Interviewer: The target is a RICIN domain-containing protein from Actinoplanes, possibly a single domain of it: MAGLAVVVLSPGIARAAAPSTGRWYTFENTATNYYAAVAGNSTVNGGKVIQWDGPYVPGNPGTYRTEQEWQVYDPDGDDWFFLINANSQKVMGVSGGATANGSGVIQWDRQNGNTDQQWTFVAQGASPSSTTNIPTSSLNYLKNRKSGRCLAVAGGNDGNDVRGQQLILFDCDMAHHQTGTDDRIWYAFRTV

The starting minibinder is: MKLTEEERLLIEYRARGALALFLVEKYGVSQEELEEMSFEEIEKRFGDDEAYEEFIRKQLKKL

The predicted pose of the binder on its target:
Amino acid sequence: MAGLAVVVLSPGIARAAAPSTGRWYTFENTATNYYAAVAGNSTVNGGKVIQWDGPYVPGNPGTYRTEQEWQVYDPDGDDWFFLINANSQKVMGVSGGATANGSGVIQWDRQNGNTDQQWTFVAQGASPSSTTNIPTSSLNYLKNRKSGRCLAVAGGNDGNDVRGQQLILFDCDMAHHQTGTDDRIWYAFRTV
Amino acid sequence: MKLTEEERLLIEYRARGALALFLVEKYGVSQEELEEMSFEEIEKRFGDDEAYEEFIRKQLKKL
């Protein structure tokens, strides 16, 4: 595996709070180089999901932080899964169950059956209406079940490279990879 | 292309997704190949190409 980033796990934080299937990921934005993370190591409902610095630490580049590690948990086996945060044990969802472009992405207690908390991978280059079996490591949109929209970075094309910017919903179905990077394409890297 | 150790670590760990997308779009690298390519292998295959060098230089300025 390139980089061998999984060699050093953060000590003292267990990733087994949810069913232990070994499907843990980081999500690196291909446009901004930041990782999907929960702001401020929050453990409360409504904590914002933001983009933040990745795991690179001079001298120890393989150390992942638990607020940016997400377990893919698919209890119904239908490829619509929760993303469980390793730090908080809460899941990625959408503020107020909103569906519009620009709706803020947050963490919240898991509510089985709540489709605003359910996501699927769509492989880069595939139709946004597709679903993809859980990949090992790959380039994907993350599509929200309730809205049919994708995980993106607030601030638009020119403003989305800001550390700490909140993640939002935005339409998956634009001129994908027309030119340059698309802030809806995430590199899903399976850490375990 | 010649990179310092710090530059290699920055690209490998802070621009991994951008690099992956660039390889797919510019050179047609498949998702399956991406899973198996080390950074060393990427450098071997593409490191002397002008487009690759320009991409890396842009990322390093950004990082």

Designer: None of these binders has been made or tested, so every structure and binding effect is a prediction.

Interviewer: What does Ala20Tyr do in the binder's second helix?

Designer: It is predicted to bind far more weakly. Ala20 rests against the target's Leu139 and Tyr187, while the tyrosine version has no reliable placement. A large ring may not fit this arrangement.

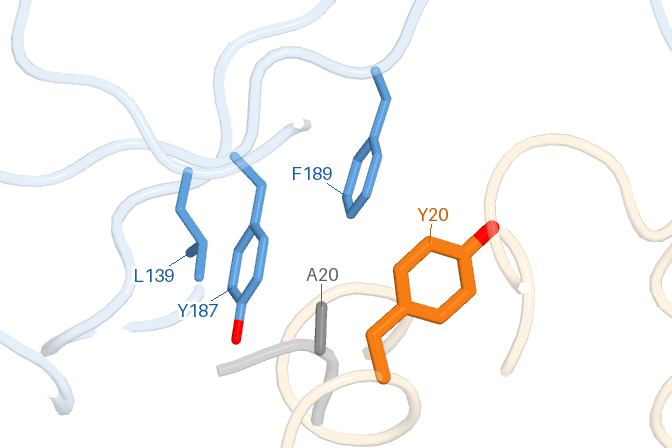
Ala20Tyr beside the target's Leu139, Tyr187 and Phe189, with the old side chain gray, the new one orange and target residues blue. Here and below, any dashes link polar atoms that lie close in one sampled model; the text counts only contacts that most of the models share.

Interviewer: And Lys62Gln, in the fifth helix?

Designer: The predicted effect is strongly negative. Lys62 hydrogen-bonds to the backbone of the target's Ala31, and with glutamine the binding position is uncertain. Lysine's reach or charge may matter.

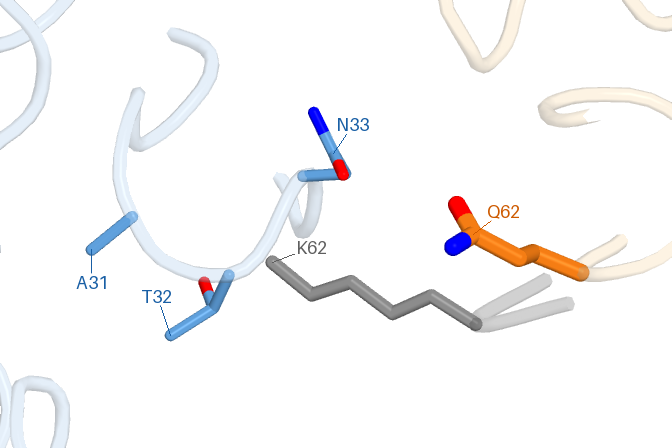
Lys62Gln near the target's Ala31, Thr32 and Asn33.

Interviewer: What about Ala15Met, in the loop after the first helix?

Designer: That is predicted to be highly deleterious. Ala15 only grazes the target's Glu28 and Asn33, and no dependable complex emerges with methionine. Perhaps this turn has little room.

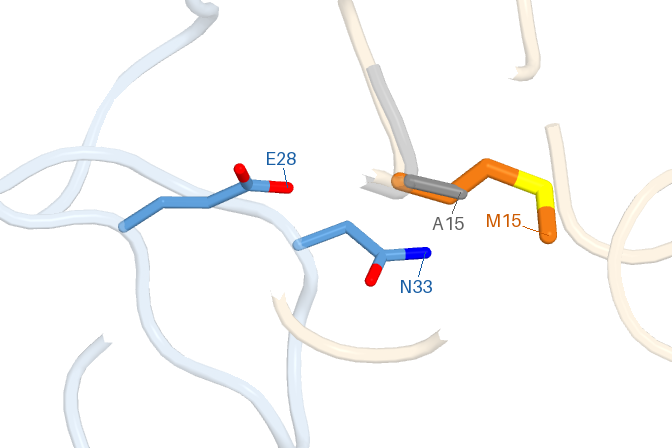
Ala15Met, overlaid on the earlier pose, near the target's Glu28 and Asn33.

Interviewer: How does Glu6Gln + Ser38Arg + Lys62Tyr fare?

Designer: This candidate is predicted to bind much more weakly, and its placement is unclear. Of the original residues, only Lys62 has a steady target contact. Losing it is a plausible cause, but the other changes could contribute.

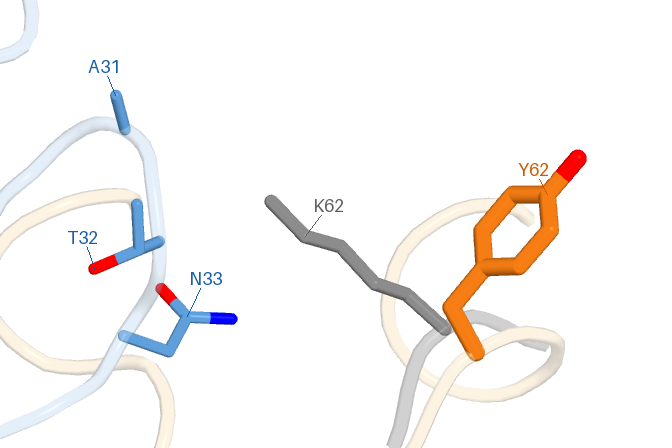
Lys62Tyr, overlaid on the earlier pose, near the target's Ala31, Thr32 and Asn33.

Interviewer: What happens with Ala20Leu?

Designer: The predicted effect is strongly negative, again without a trustworthy pose. Leucine could suit the target's hydrophobic Leu139 and Tyr187, but like tyrosine it may be too bulky in the starting arrangement.

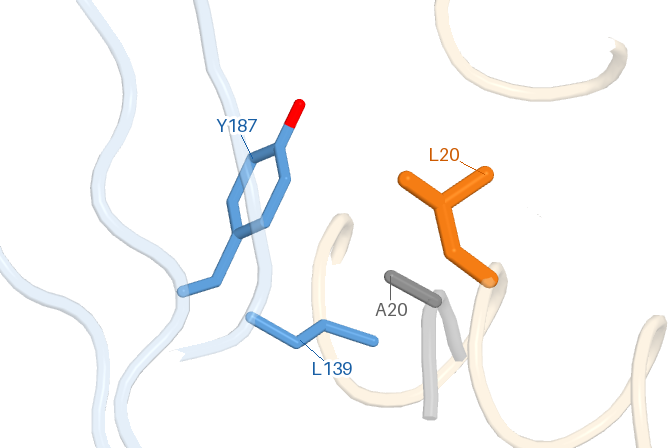
Ala20Leu beside the target's Leu139 and Tyr187.

Interviewer: How about Arg14Asn + Gln31Phe + Leu63Met?

Designer: It is predicted to bind more tightly and becomes the working design. At the end of the first helix, Arg14 only leans on the target's Tyr56. Asn14 keeps that contact, adds Gly54 and hydrogen-bonds to Tyr56's backbone, while its own backbone bonds to the target's Tyr35.

In the third helix, Phe31 gives up glutamine's hydrogen bond to the target's Leu139 backbone and lies against Ser138, Leu139 and Tyr187, a largely hydrophobic patch suited to a ring. Met63 has no steady contact, where leucine brushed the target's Asn33.

The binder also shifts. Its Glu6 gains hydrogen bonds to the target's Tyr56 and Gly59, while its Arg16, Ala20 and Leu21 lose contact with Glu28, Leu139 and Gln124, respectively. No single change can take the credit.

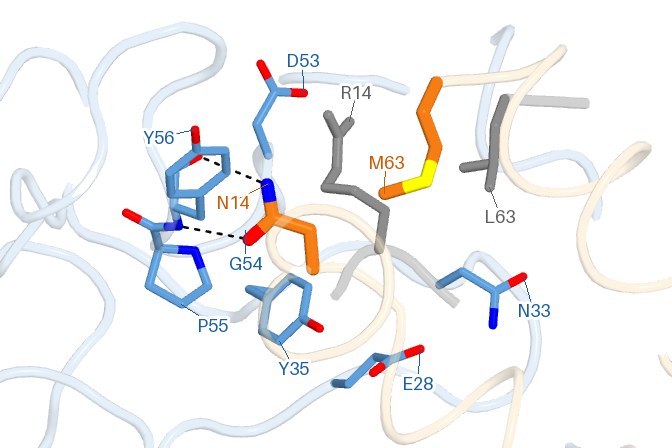
Arg14Asn and Leu63Met, with target residues including Asn33, Tyr35, Gly54 and Tyr56.

Interviewer: What does Leu21Ile do in the second helix?

Designer: It is predicted to be beneficial and joins the working design. Isoleucine retains leucine's contacts with the target's Thr30 and Leu139 and also reaches Thr181. Branching closer to the backbone probably fits this surface better.

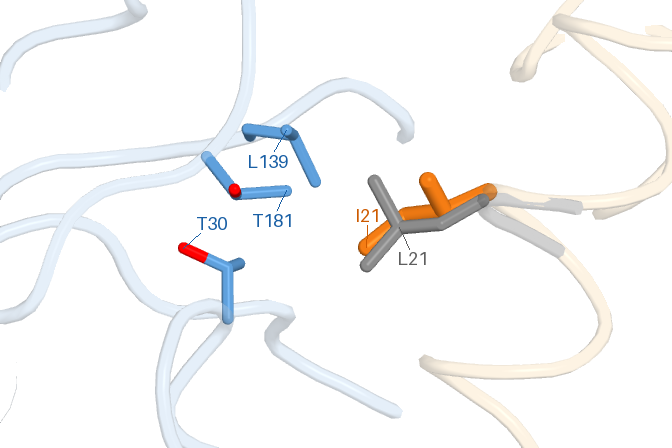
Leu21Ile among the target's Thr30, Leu139 and Thr181.

Interviewer: And Asn14Asp + Glu35Asp + Tyr52Phe?

Designer: The predicted effect is negative. Asp14 loses asparagine's contacts with the target's Tyr35 and Tyr56 and engages only Gly54, which may explain the decline. In the third helix, Asp35 settles against the target's Ser137, which glutamate hardly meets. Binder position 52 makes no steady contact either way.

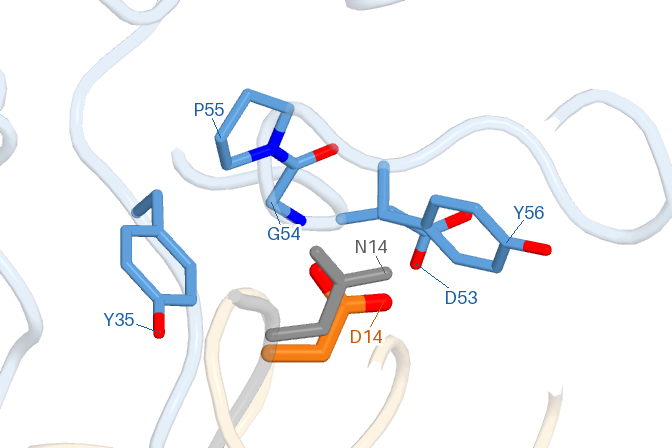
Asn14Asp near the target's Tyr35, Gly54 and Tyr56.

Interviewer: What about Asn14Asp + Ala15Met + Glu35Asp?

Designer: That candidate is predicted to bind far more weakly. Asp14 keeps the hydrogen bonds but stops packing against the target's Tyr56. Met15 lacks alanine's backbone bond to the target's Tyr35, and Asp35 finds no steady partner. The binder's Leu10 and Phe31 also lose the target's Pro58 and Tyr187, respectively. Crowding at the turn is possible, but isn't isolated here.

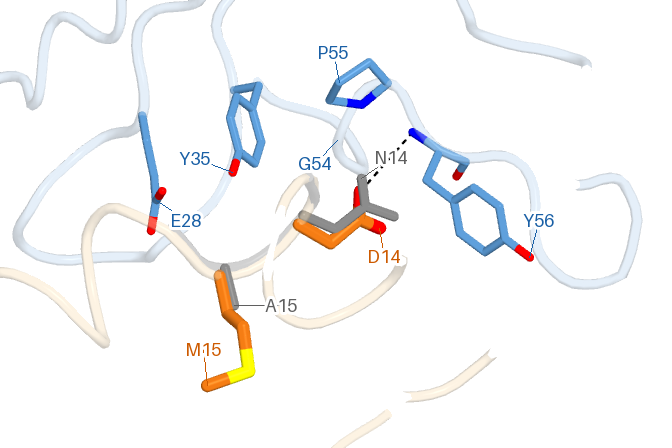
Asn14Asp and Ala15Met near the target's Glu28, Tyr35 and Tyr56.

Interviewer: How does Leu9Lys + Tyr13Phe + Ile21Leu do?

Designer: It is predicted to be deleterious. In the first helix, Lys9 trades leucine's contact with the target's Pro61 for a hydrogen bond to Tyr64, and Phe13 loses tyrosine's contact with Tyr56. Leu21 holds the target's Leu139 but not Thr30 or Thr181. The new bond apparently doesn't repay the lost packing.

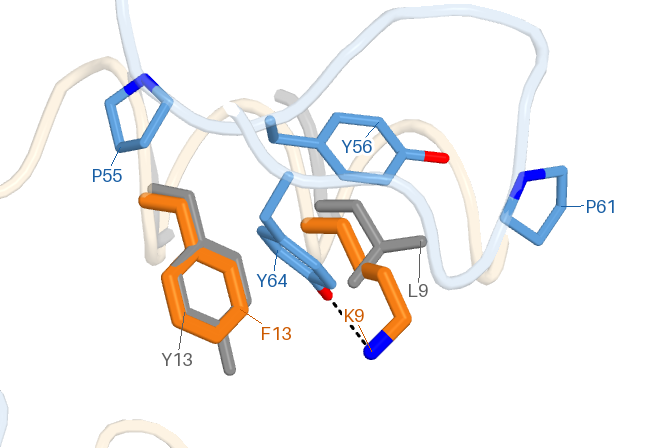
Tyr13Phe and Leu9Lys near the target's Tyr56, Pro61 and Tyr64.

Interviewer: And Leu10Tyr + Asn14Thr + Glu35Asn?

Designer: Binding is predicted to be much weaker. Tyr10 keeps leucine's contact with the target's Tyr56 but misses Pro58. Thr14 preserves the hydrogen bonds without packing against Tyr56, and Asn35 touches the target's Thr136. The binder's Tyr13 also comes off Tyr56, its Glu6 stops bonding to that residue, and its Ala18 loses a backbone bond to the target's Glu28. The grip around Tyr56 seems to loosen.

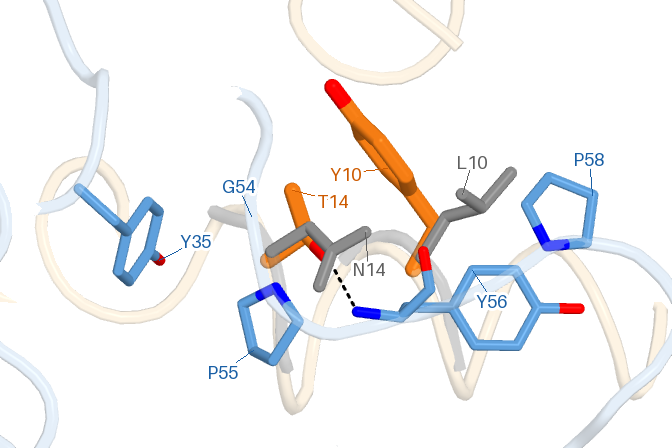
Asn14Thr and Leu10Tyr near the target's Tyr35, Tyr56 and Pro58.

Interviewer: What does Asn14Asp do alone?

Designer: The predicted effect is strongly negative. The hydrogen bonds survive, but Asp14 no longer packs against the target's Tyr56, and the binder's Leu10 loses Pro58. The added charge may be awkward beside that target loop, though these modest contact losses don't explain so large a drop.

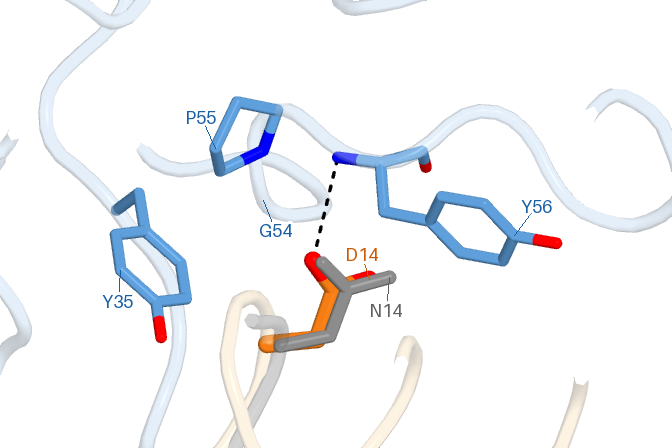
Asn14Asp beside the target's Tyr35, Gly54, Pro55 and Tyr56.

Interviewer: And Asn14Met?

Designer: It is predicted to bind more weakly. Methionine lies against the target's Asp53 and Tyr56, and the binder's Tyr13 picks up Pro55, but the hydrogen bonds to the target's Tyr35 and Tyr56 disappear. Extra packing seems a poor substitute for them.

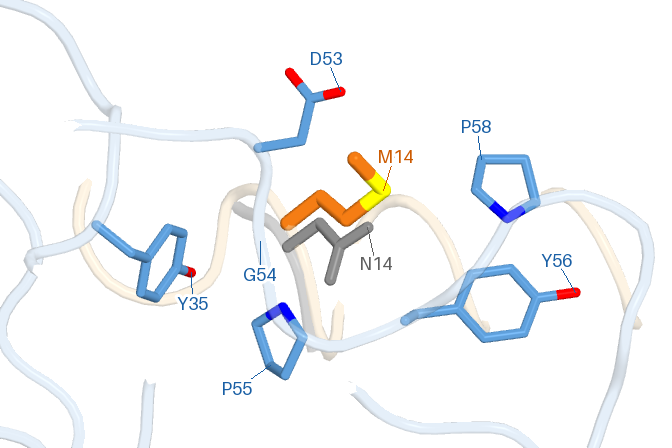
Asn14Met near the target's Tyr35, Asp53, Pro55 and Tyr56.

Interviewer: What about Asn14Asp + Ala20Tyr + Glu35Asp?

Designer: This candidate is predicted to bind more tightly, and all three changes enter the working design. Tyr20 keeps alanine's contact with the target's Tyr187 and extends to Ser137. Asp35 packs against the target's Thr136 and Ser137, hydrogen-bonding to the serine's side chain and backbone. The binder's Lys62 gains a bond to the target's Asn33.

There are losses too. Asp14 retains the target's Gly54 and the bond to Tyr56's backbone, but loses Tyr35 and the packing against Tyr56, and the binder's Leu10 leaves Pro58.

Ala20Tyr and Asn14Asp are each predicted to be highly deleterious alone, though the tyrosine was tried before the binder shifted. That shift may have made room, and Tyr20 and Asp35 may cooperate around Ser137, but neither idea is tested separately.

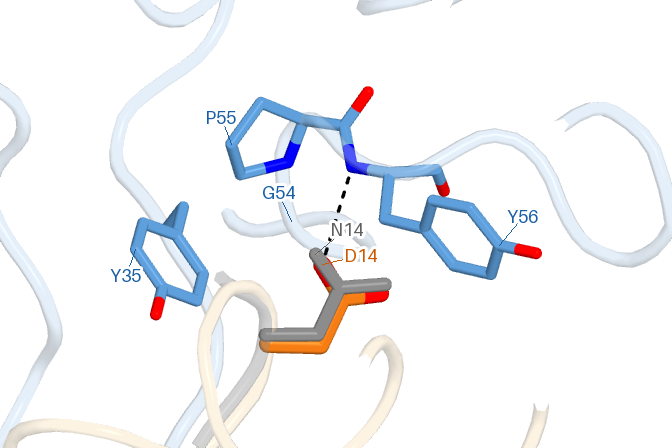
Asn14Asp with the target's Tyr35, Gly54, Pro55 and Tyr56.

Interviewer: What happens with Asp35Ile?

Designer: It is predicted to be highly deleterious, leaving no convincing placement. Isoleucine's side chain cannot replace aspartate's hydrogen bonds to the target's Ser137, which suggests they matter in this design.

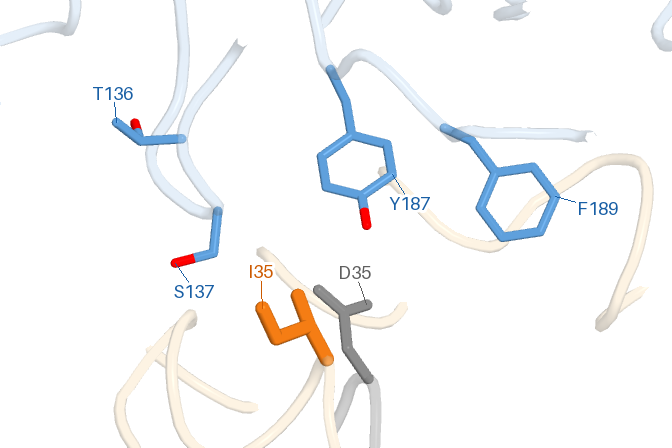
Asp35Ile near the target's Thr136, Ser137, Tyr187 and Phe189.

Interviewer: And Leu9Lys + Ile21Val + Phe31Tyr?

Designer: The predicted effect is strongly negative, and the pose is uncertain. Leu9 sits on the target's Tyr56 and Pro61, Ile21 on Thr30, Leu139 and Thr181, and Phe31 on Ser137 through Leu139 and on Tyr187. Adding charge, shortening a side chain or introducing a hydroxyl could each disturb that packing, so the cause is unresolved.

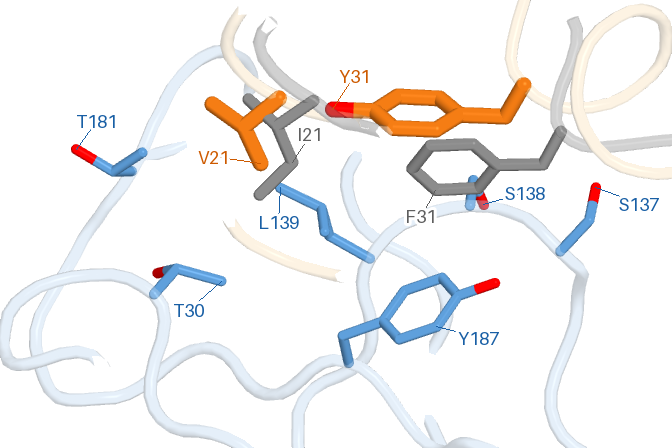
Phe31Tyr and Ile21Val with target residues including Thr30, Leu139, Thr181 and Tyr187.

Interviewer: Which design is best overall?

Designer: The working design, carrying Arg14Asp + Ala20Tyr + Leu21Ile + Gln31Phe + Glu35Asp + Leu63Met. It is predicted to bind far more tightly than the start, with a confidently modelled interface. Its sequence is: MKLTEEERLLIEYDARGALYIFLVEKYGVSFEELDEMSFEEIEKRFGDDEAYEEFIRKQLKKM

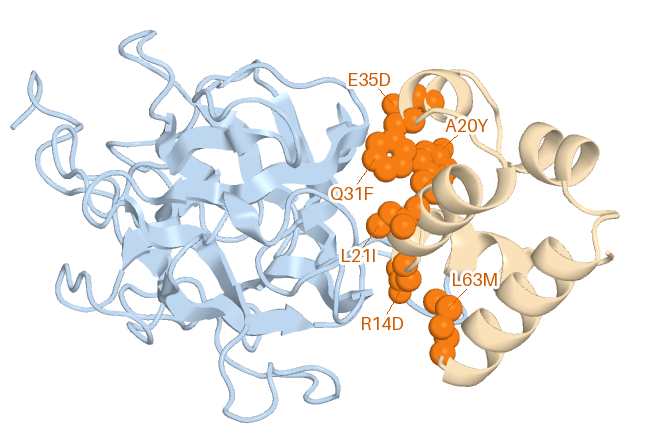
The final complex, with the target pale blue, the binder pale orange and side chains that differ from the start as orange spheres.

Interviewer: What does this target want from a binder?

Designer: The predictions favor surrounding the target's Tyr56 with the binder's Glu6, hydrophobic Leu9 and Leu10, and aromatic Tyr13. Binder position 14 does best with a short polar side chain: asparagine, or aspartate only alongside Tyr20 and Asp35. Backbone bonds run from the binder's Tyr13 to the target's Tyr35, and from its Gly17 and Ala18 to the target's Glu28.

Around the target's Leu139 and Tyr187, they favor branched Ile21 and aromatic Phe31, with Arg16 lying against Tyr187 and Phe189. At the target's Ser137, they favor Tyr20 together with a short hydrogen-bonding Asp35. The binder's Lys62 supplies a bond near the target's Asn33.

They disfavor methionine at binder positions 14 and 15, isoleucine at 35, replacing Lys62, and bulk at 20 in the starting arrangement. Combinations with lysine at 9 also fare poorly. A side chain's predicted value here can depend heavily on the rest of the binder.